# Mutational analysis of a minibinder against a Tsukamurella CdiA domain protein

The target is the tRNA nuclease CdiA C-terminal domain-containing protein from Tsukamurella.

Target sequence: MFHVHALQELRRRLLISGRVDERVGKPLDRRERTVVDTLVAEGRNVTVLARARTGDSTPDIAVDGRAAEIKSSTRGNARAFAFRVGEVWDRQGTGLVFVNADESAIDHADLVGAMQALVAHGDAAYIRVIGRRADIELGRWP

Starting binder sequence: MKKKEEIEIDAVTNDGEDVNITIDIEQDDDGDVSVSVTKNIEDDPDLDEFAESVKGALKGAVKNPGSATIRLKSEDLNITLAAEVDND

Folding the sequences together gives this model.
Amino acid sequence: MFHVHALQELRRRLLISGRVDERVGKPLDRRERTVVDTLVAEGRNVTVLARARTGDSTPDIAVDGRAAEIKSSTRGNARAFAFRVGEVWDRQGTGLVFVNADESAIDHADLVGAMQALVAHGDAAYIRVIGRRADIELGRWP
Amino acid sequence: MKKKEEIEIDAVTNDGEDVNITIDIEQDDDGDVSVSVTKNIEDDPDLDEFAESVKGALKGAVKNPGSATIRLKSEDLNITLAAEVDND
Repeated sequence: MFHVHALQELRRRLLISGRVDERVGKPLDRRERTVVDTLVAEGRNVTVLARARTGDSTPDIAVDGRAAEIKSSTRGNARAFAFRVGEVWDRQGTGLVFVNADESAIDHADLVGAMQALVAHGDAAYIRVIGRRADIELGRWP
Repeated sequence: MKKKEEIEIDAVTNDGEDVNITIDIEQDDDGDVSVSVTKNIEDDPDLDEFAESVKGALKGAVKNPGSATIRLKSEDLNITLAAEVDND
């Protein structure tokens, strides 16, 4: 059973910018910066977390106090990228993942579908795929 | 037995242009899902990326029941598609 509906909204959101705290965190690369800037512009408070020495699976930021990962899609295929996303988020079942899909060589539909599968299988609670022209939220912000 | 759903989106740009987007979802007896998106405006990068996002999200949500919200980020047009798929 499908429940699908569409809304056209012409309202401009009143945006009160959040803040970013980078005092002790690692420097963000350009694509990570894009994600953080998007969140801050939407009113979220972001803390860049200290550099982890335990590998690729540790959270990069906290968004309004919730640990989150940033992954930038560039090359490969959707299945390989999804494996890397699922690999880094494994214990809480409530994790937040932000995917920068801008400049990605991965087929966009395949990428989005793979992220939906991760959420459906419980490998993340919420994945937001931030494209250049479309913004996709999968799952629920805890 | 095949399952089919059609969703039609009618929207108007800030300049008054009509935009029509038709989404066709089919699921065959083997559970394979196809999603096609037809637009009355072609070669529009904003609508093209929106269409690809819709294809991926709906195909995924039908195969693995869940929810997705897709927002078109266009200066001229703001469309939100919210989808929830339930296997009951």

All structures and binding effects are computed predictions that await experimental testing.

## The first strand and the strands paired with the target

The first mutant, E5M with L77Q, comes out far behind the starting design in the prediction. Binder E5, on strand 1, originally rests against target F2, while the binder's loop residue L77 only grazes target Q8. The mutant cannot be placed reliably on the target, so contacts cannot show which mutation is responsible. The starting design remains the parent.

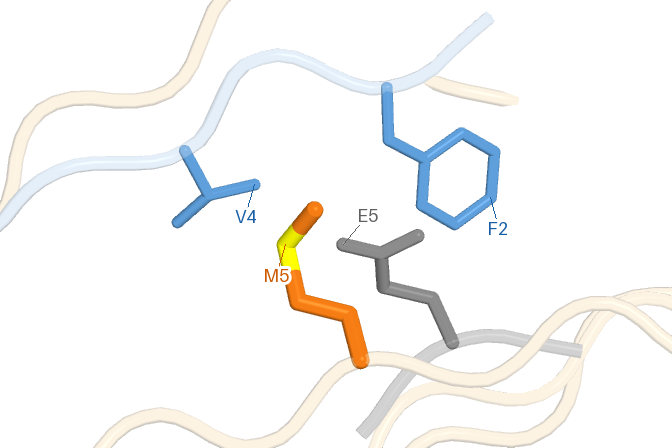
E5M near target F2 and V4, with the old side chain in gray, the new one in orange and target residues in blue. Throughout, dashed lines are the polar contacts of just the one model drawn; the text goes by what most predictions agree on, which may be fewer bonds.

For E52S in the helix with T69I on strand 4, the predicted effect is strongly positive. Binder E52 lies against target H108 but also near the negatively charged target D107. Serine keeps the histidine contact and plausibly relieves the repulsion. Binder I69 retains the backbone hydrogen bond to target E137, and its β-branched side chain suits a strand. Binder E5 also gains contact with target V4, and binder E49 with target H108. The two mutations are not separated, and both enter the new parent.

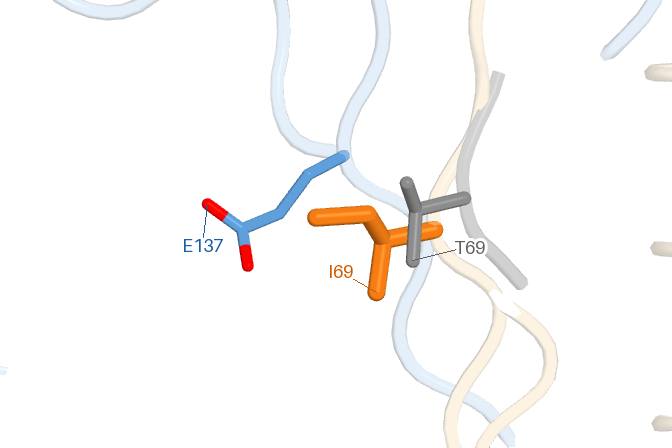
T69I beside target E137.

Combining the reversion I69T with A82K on strand 5 is predicted to be strongly deleterious. Binder position 69 still bonds to target E137, but the backbone of binder position 82 switches from target L7 to H5, its partner in the starting design. Binder K3 loses target M1 and F2, and binder E5 loses target V4. The pairing of the strands appears to slip by two residues, which may account for the decline.

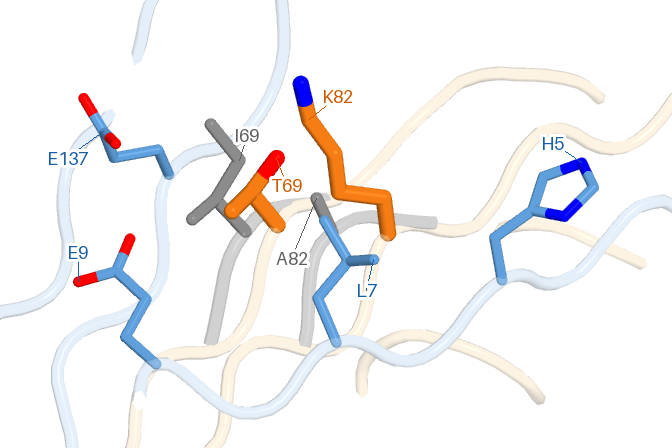
I69T and A82K with target H5, L7, E9 and E137.

With K73A and T80K, predicted binding is greatly reduced. In the parent, K73 on strand 4 hydrogen-bonds to the backbone of target G131 and R133 and lies along target R133, A134 and D135. Binder T80, on strand 5, pairs with target E9. Alanine would give up most of the lysine's contact surface, but no dependable model of the complex emerges to confirm this or to exclude an effect of T80K.

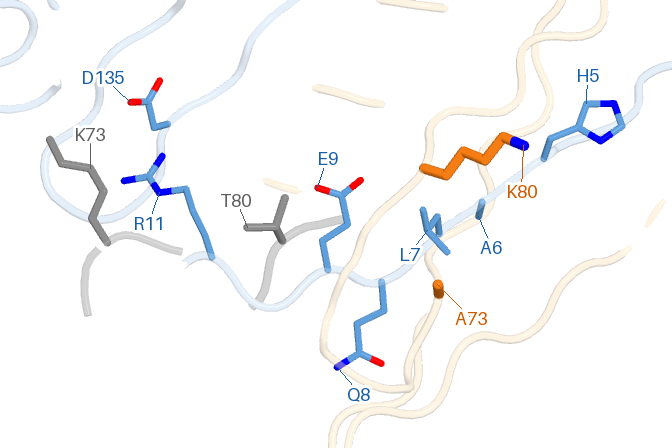
K73A and T80K, superimposed on the parent's pose, with target H5, A6, L7, Q8, E9, R11 and D135.

The E5K and I70V mutant comes out behind in the prediction. Binder E5 contacts target F2 and V4, whereas lysine merely brushes V4. On strand 4, the smaller V70 still meets target I136. A salt bridge forms between binder E84 and target R140, but binder I9 and D10 lose their contacts with target Q8, and binder T80 its backbone bond to target E9. Looser contact along the target's N-terminal strand may outweigh the new ion pair.

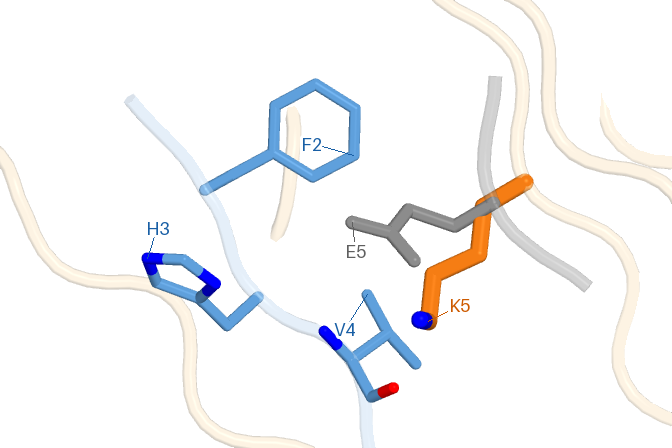
E5K with target F2, H3 and V4.

## Surfaces around target F2 and I136

I25W on strand 2, paired with S53I in the helix, has a strongly negative predicted effect. Tryptophan preserves the contact with target F2, yet binder E5 loses both F2 and V4 of the target, perhaps because of the added bulk nearby. Binder I53 touches target V112, A134, D135 and I136 but cannot make the serine's hydrogen bond to target H108. More nonpolar contact is not enough to help in this combination.

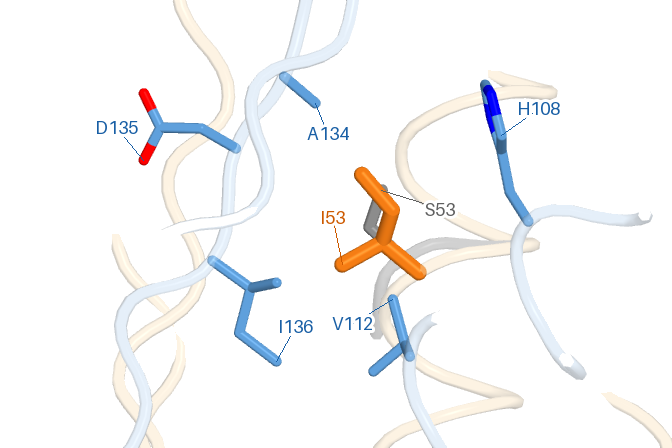
S53I among target H108, V112, A134, D135 and I136.

The double tryptophan mutant, K73W with N87W, falls far behind the parent in the prediction. Binder W73 keeps only the contact with target D135, giving up the hydrogen bonds to target G131 and R133. On strand 5, W87 settles against target F2, which asparagine scarcely reaches, but binder Q27 loses its own contact with that ring. Together with the K73A mutant, this suggests that a long, flexible, polar side chain suits position 73, although neither mutant isolates it.

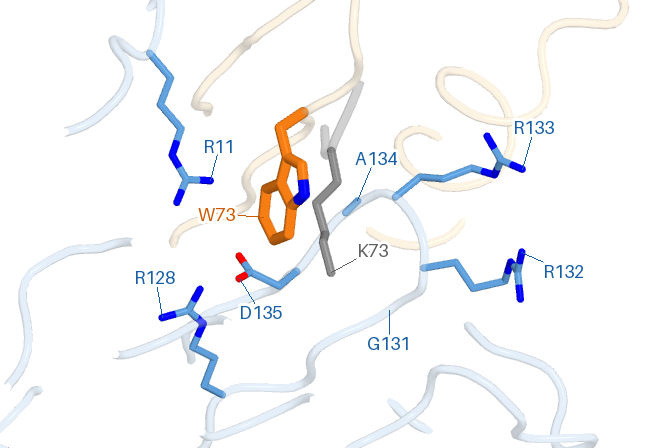
K73W with target R11, R128, G131, R132, R133, A134 and D135.

## Along the target's N-terminal strand

A82K with D86T, both on strand 5, is predicted to be beneficial. Binder K82 keeps the backbone bond to target L7 and adds a salt bridge to target E9. Binder T86 remains paired with target H3, and threonine generally favors strands more than aspartate does. Binder D88 also gains a hydrogen bond to target H3. Lysine is therefore tolerated at position 82, which points to I69T as the likelier cause of the earlier decline, unless D86T compensates here. This mutant becomes the parent.

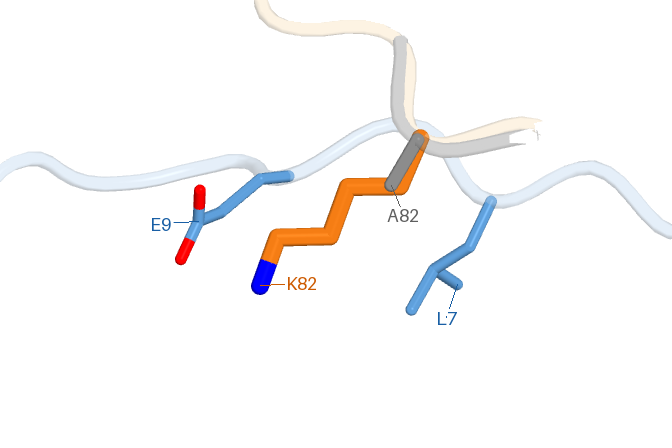
A82K beside target L7 and E9.

Predicted binding is sharply reduced by E5D with L81E. In the parent, E5 lies against target F2 and V4, and L81 on strand 5 makes only glancing contact with target A6 and L7. The mutant has no reliable bound arrangement. Aspartate keeps the charge but shortens the reach, and glutamate introduces a charge near nonpolar residues, so either could contribute.

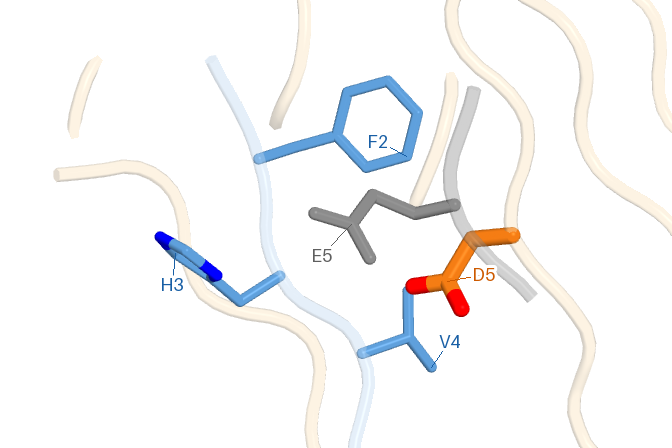
E5D with target F2, H3 and V4.

The triple mutant I9H, I25M and D88Q is predicted to be highly deleterious. On strand 1, H9 leaves target Q8 for A6 and L7, hydrogen-bonding to the A6 backbone. Binder M25 meets target V4 instead of F2. At the end of strand 5, Q88 loses the aspartate's bonds to target M1 and H3. Binder K82 now pairs with target H5, and binder E5 loses target F2 and V4, again suggesting a slipped strand.

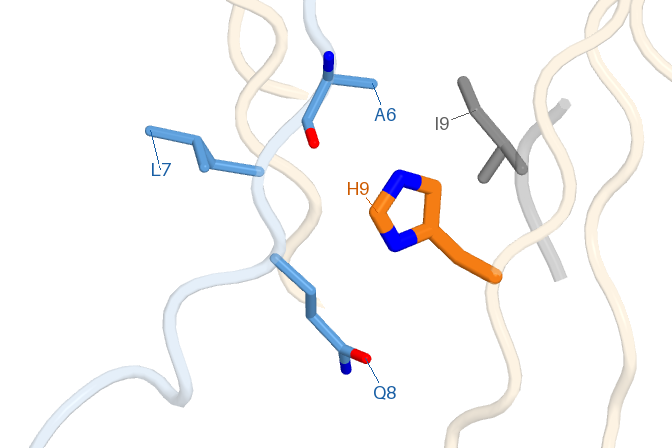
I9H with target A6, L7 and Q8.

When E5K is combined with N87G, the predicted effect is negative. Binder K5 hydrogen-bonds to the backbone of target V4, replacing the glutamate's packing against target F2 and V4. Binder G87 has little contact and may make strand 5 more flexible. Binder K3 and V62 both lose target F2, so poorer coverage of that ring is a plausible cause.

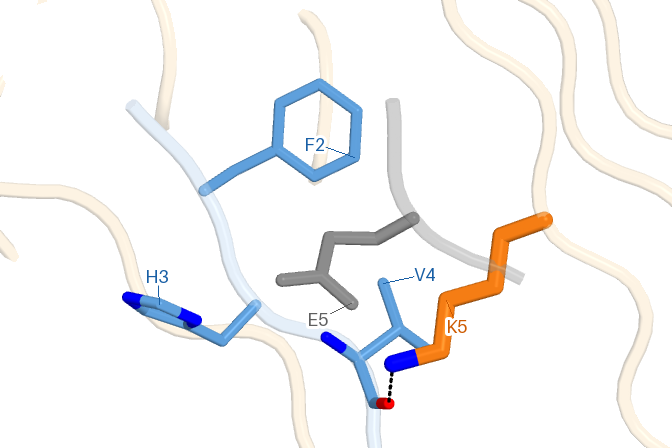
E5K alongside target F2, H3 and V4.

## The helical face and the interface edges

Predicted binding is improved by D10S on strand 1, G60M in the helix and L72I on strand 4. Binder S10 preserves the backbone hydrogen bond to target Q8. Where G60 hardly reaches the target helix, methionine extends over target G113 and Q116. Binder L72 only skims target R133, whereas I72 sits against target I136.

Strand 4 also shifts: binder I69 pairs with target G139 instead of E137, and binder I70 moves from target I136 to L138. Fuller nonpolar packing probably contributes, although no single mutation can be credited. All three are carried into the parent.

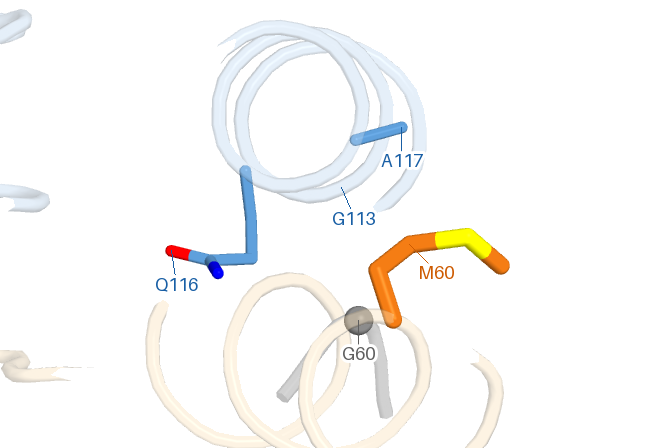
G60M with target G113, Q116 and A117.

Q27R on strand 2 with the loop mutation E75D is predicted to be neutral. Arginine contacts target F2, as glutamine does. The shorter D75 loses the salt bridge and backbone hydrogen bond to target R11, while binder S52 gains contact with target A109. The bonds from E75 may be dispensable, or their loss may be offset. The parent is retained.

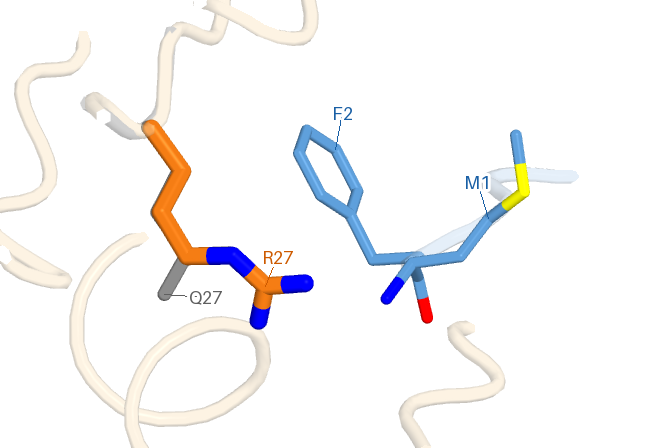
Q27R beside target M1 and F2.

N78P and N87L, toward opposite ends of strand 5, together come out far behind in the prediction. In this parent, N78 hydrogen-bonds to target R11 and N87 rests on target F2. The mutant yields no trustworthy complex to inspect. Proline lacks both the side-chain amide and the backbone NH, so it could remove the bond and distort the strand, but N87L may also matter.

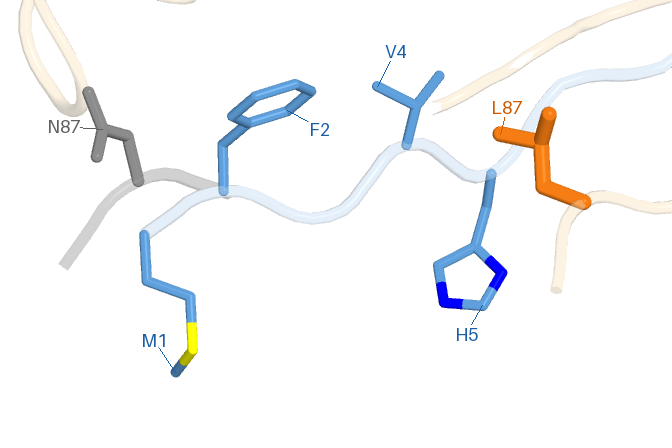
N87L, superimposed on the parent's pose, with target M1, F2, V4 and H5.

## Strand packing at the target's two ends

For E5P with N87Q, the predicted effect is large and negative. Binder P5 makes no stable contact where glutamate meets target F2 and V4, and binder Q87 trades target F2 for a marginal contact with target M1. Binder K3 also loses F2, and binder I69 returns from target G139 to E137. Proline may disrupt strand 1, with consequences that spread across the interface.

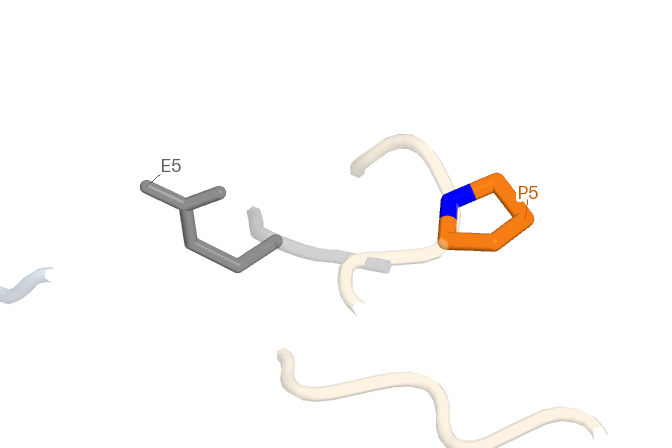
E5P, with the parent binder superimposed on the mutant's pose and no target residue near enough to be drawn.

K3F on strand 1 with V85R on strand 5 greatly reduces predicted binding. Binder F3 keeps the lysine's contact with target F2, but binder R85 moves to F2 from the valine's partner, target V4. The binder shifts as a whole, its E5 losing target F2 and V4 and its I7 losing target A6. A long, charged residue probably fits poorly where two valines meet, although K3F is not tested separately.

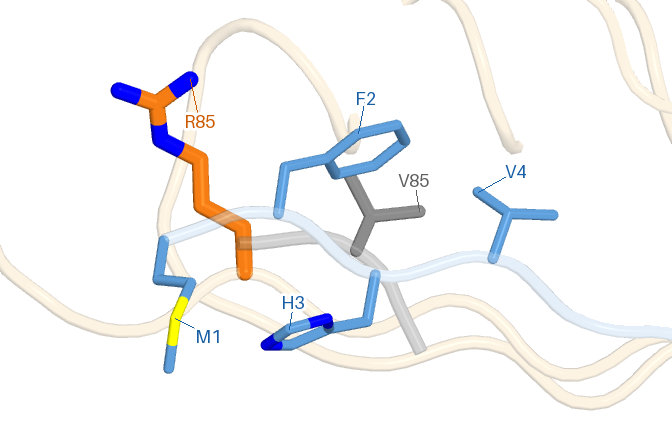
V85R with target M1, F2, H3 and V4.

I69V with I72W, both on strand 4, is predicted to be strongly deleterious. Binder W72 loses target I136 and only grazes target A134, while binder V69 pairs with target E137 in place of G139 and no longer contacts target R140. Binder I70 slides from target L138 to I136, and the salt bridge of binder R71 moves from target E9 to E137. Tryptophan may be too large for the parent's strand alignment, and the smaller valine may add to the loss.

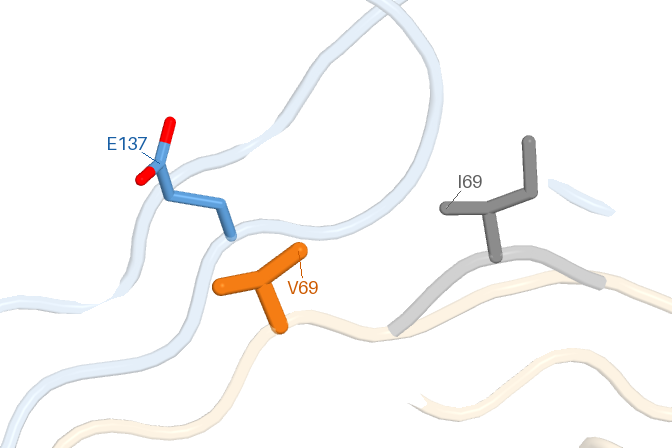
I69V beside target E137, with the parent binder superimposed on the mutant's pose.

## The complete interface

The best design carries D10S, E52S, G60M, T69I, L72I, A82K and D86T, and it comes out far ahead of the starting design in the prediction, with a confidently modelled interface.

Final binder sequence: MKKKEEIEISAVTNDGEDVNITIDIEQDDDGDVSVSVTKNIEDDPDLDEFASSVKGALKMAVKNPGSAIIRIKSEDLNITLKAEVTND

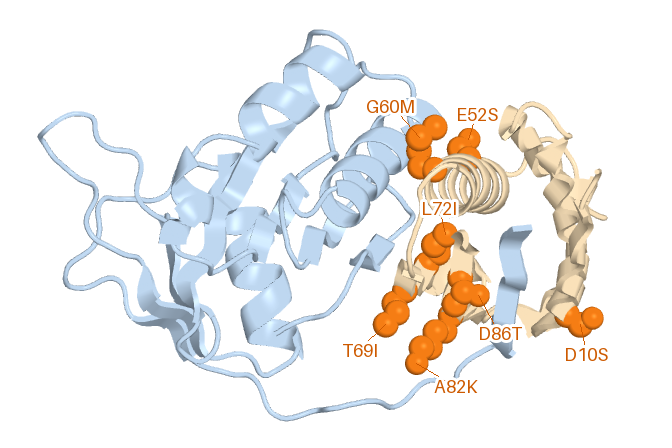
The final complex, with the target in pale blue, the binder in pale orange and side chains that differ from the start as orange spheres.

The predictions favor a binder that pairs its backbone with both ends of the target in a particular alignment. Binder positions 80, 82, 84, 86 and 88 pair with target E9, L7, H5, H3 and M1, respectively, and binder positions 69, 71 and 73 with target G139, E137 and D135. Because mutations are made in groups, side-chain preferences are inferences. They point to isoleucine at binder positions 69, 70 and 72, valine at 85, threonine at 86, lysine at 73, and positive residues at 71 and 82 near target E9.

In the binder helix, the predictions favor small, uncharged polar residues at 52 and 53 near target H108, and methionine at 60 against target G113 and Q116. Binder D46 and E49 engage target R133 but are not varied. Target F2 is best left surrounded by binder K3, E5, I25, Q27, V62 and N87, and every mutant that alters E5, I25 or N87 is predicted to bind less well.

The predictions argue against an acidic residue near target D107, charges at binder positions 81 and 85, prolines in the binder's strands, and tryptophan at binder positions 25, 72, 73 and 87. New contacts appear to be of little value when they come at the cost of packing around target F2 and V4 or of the favored strand alignment.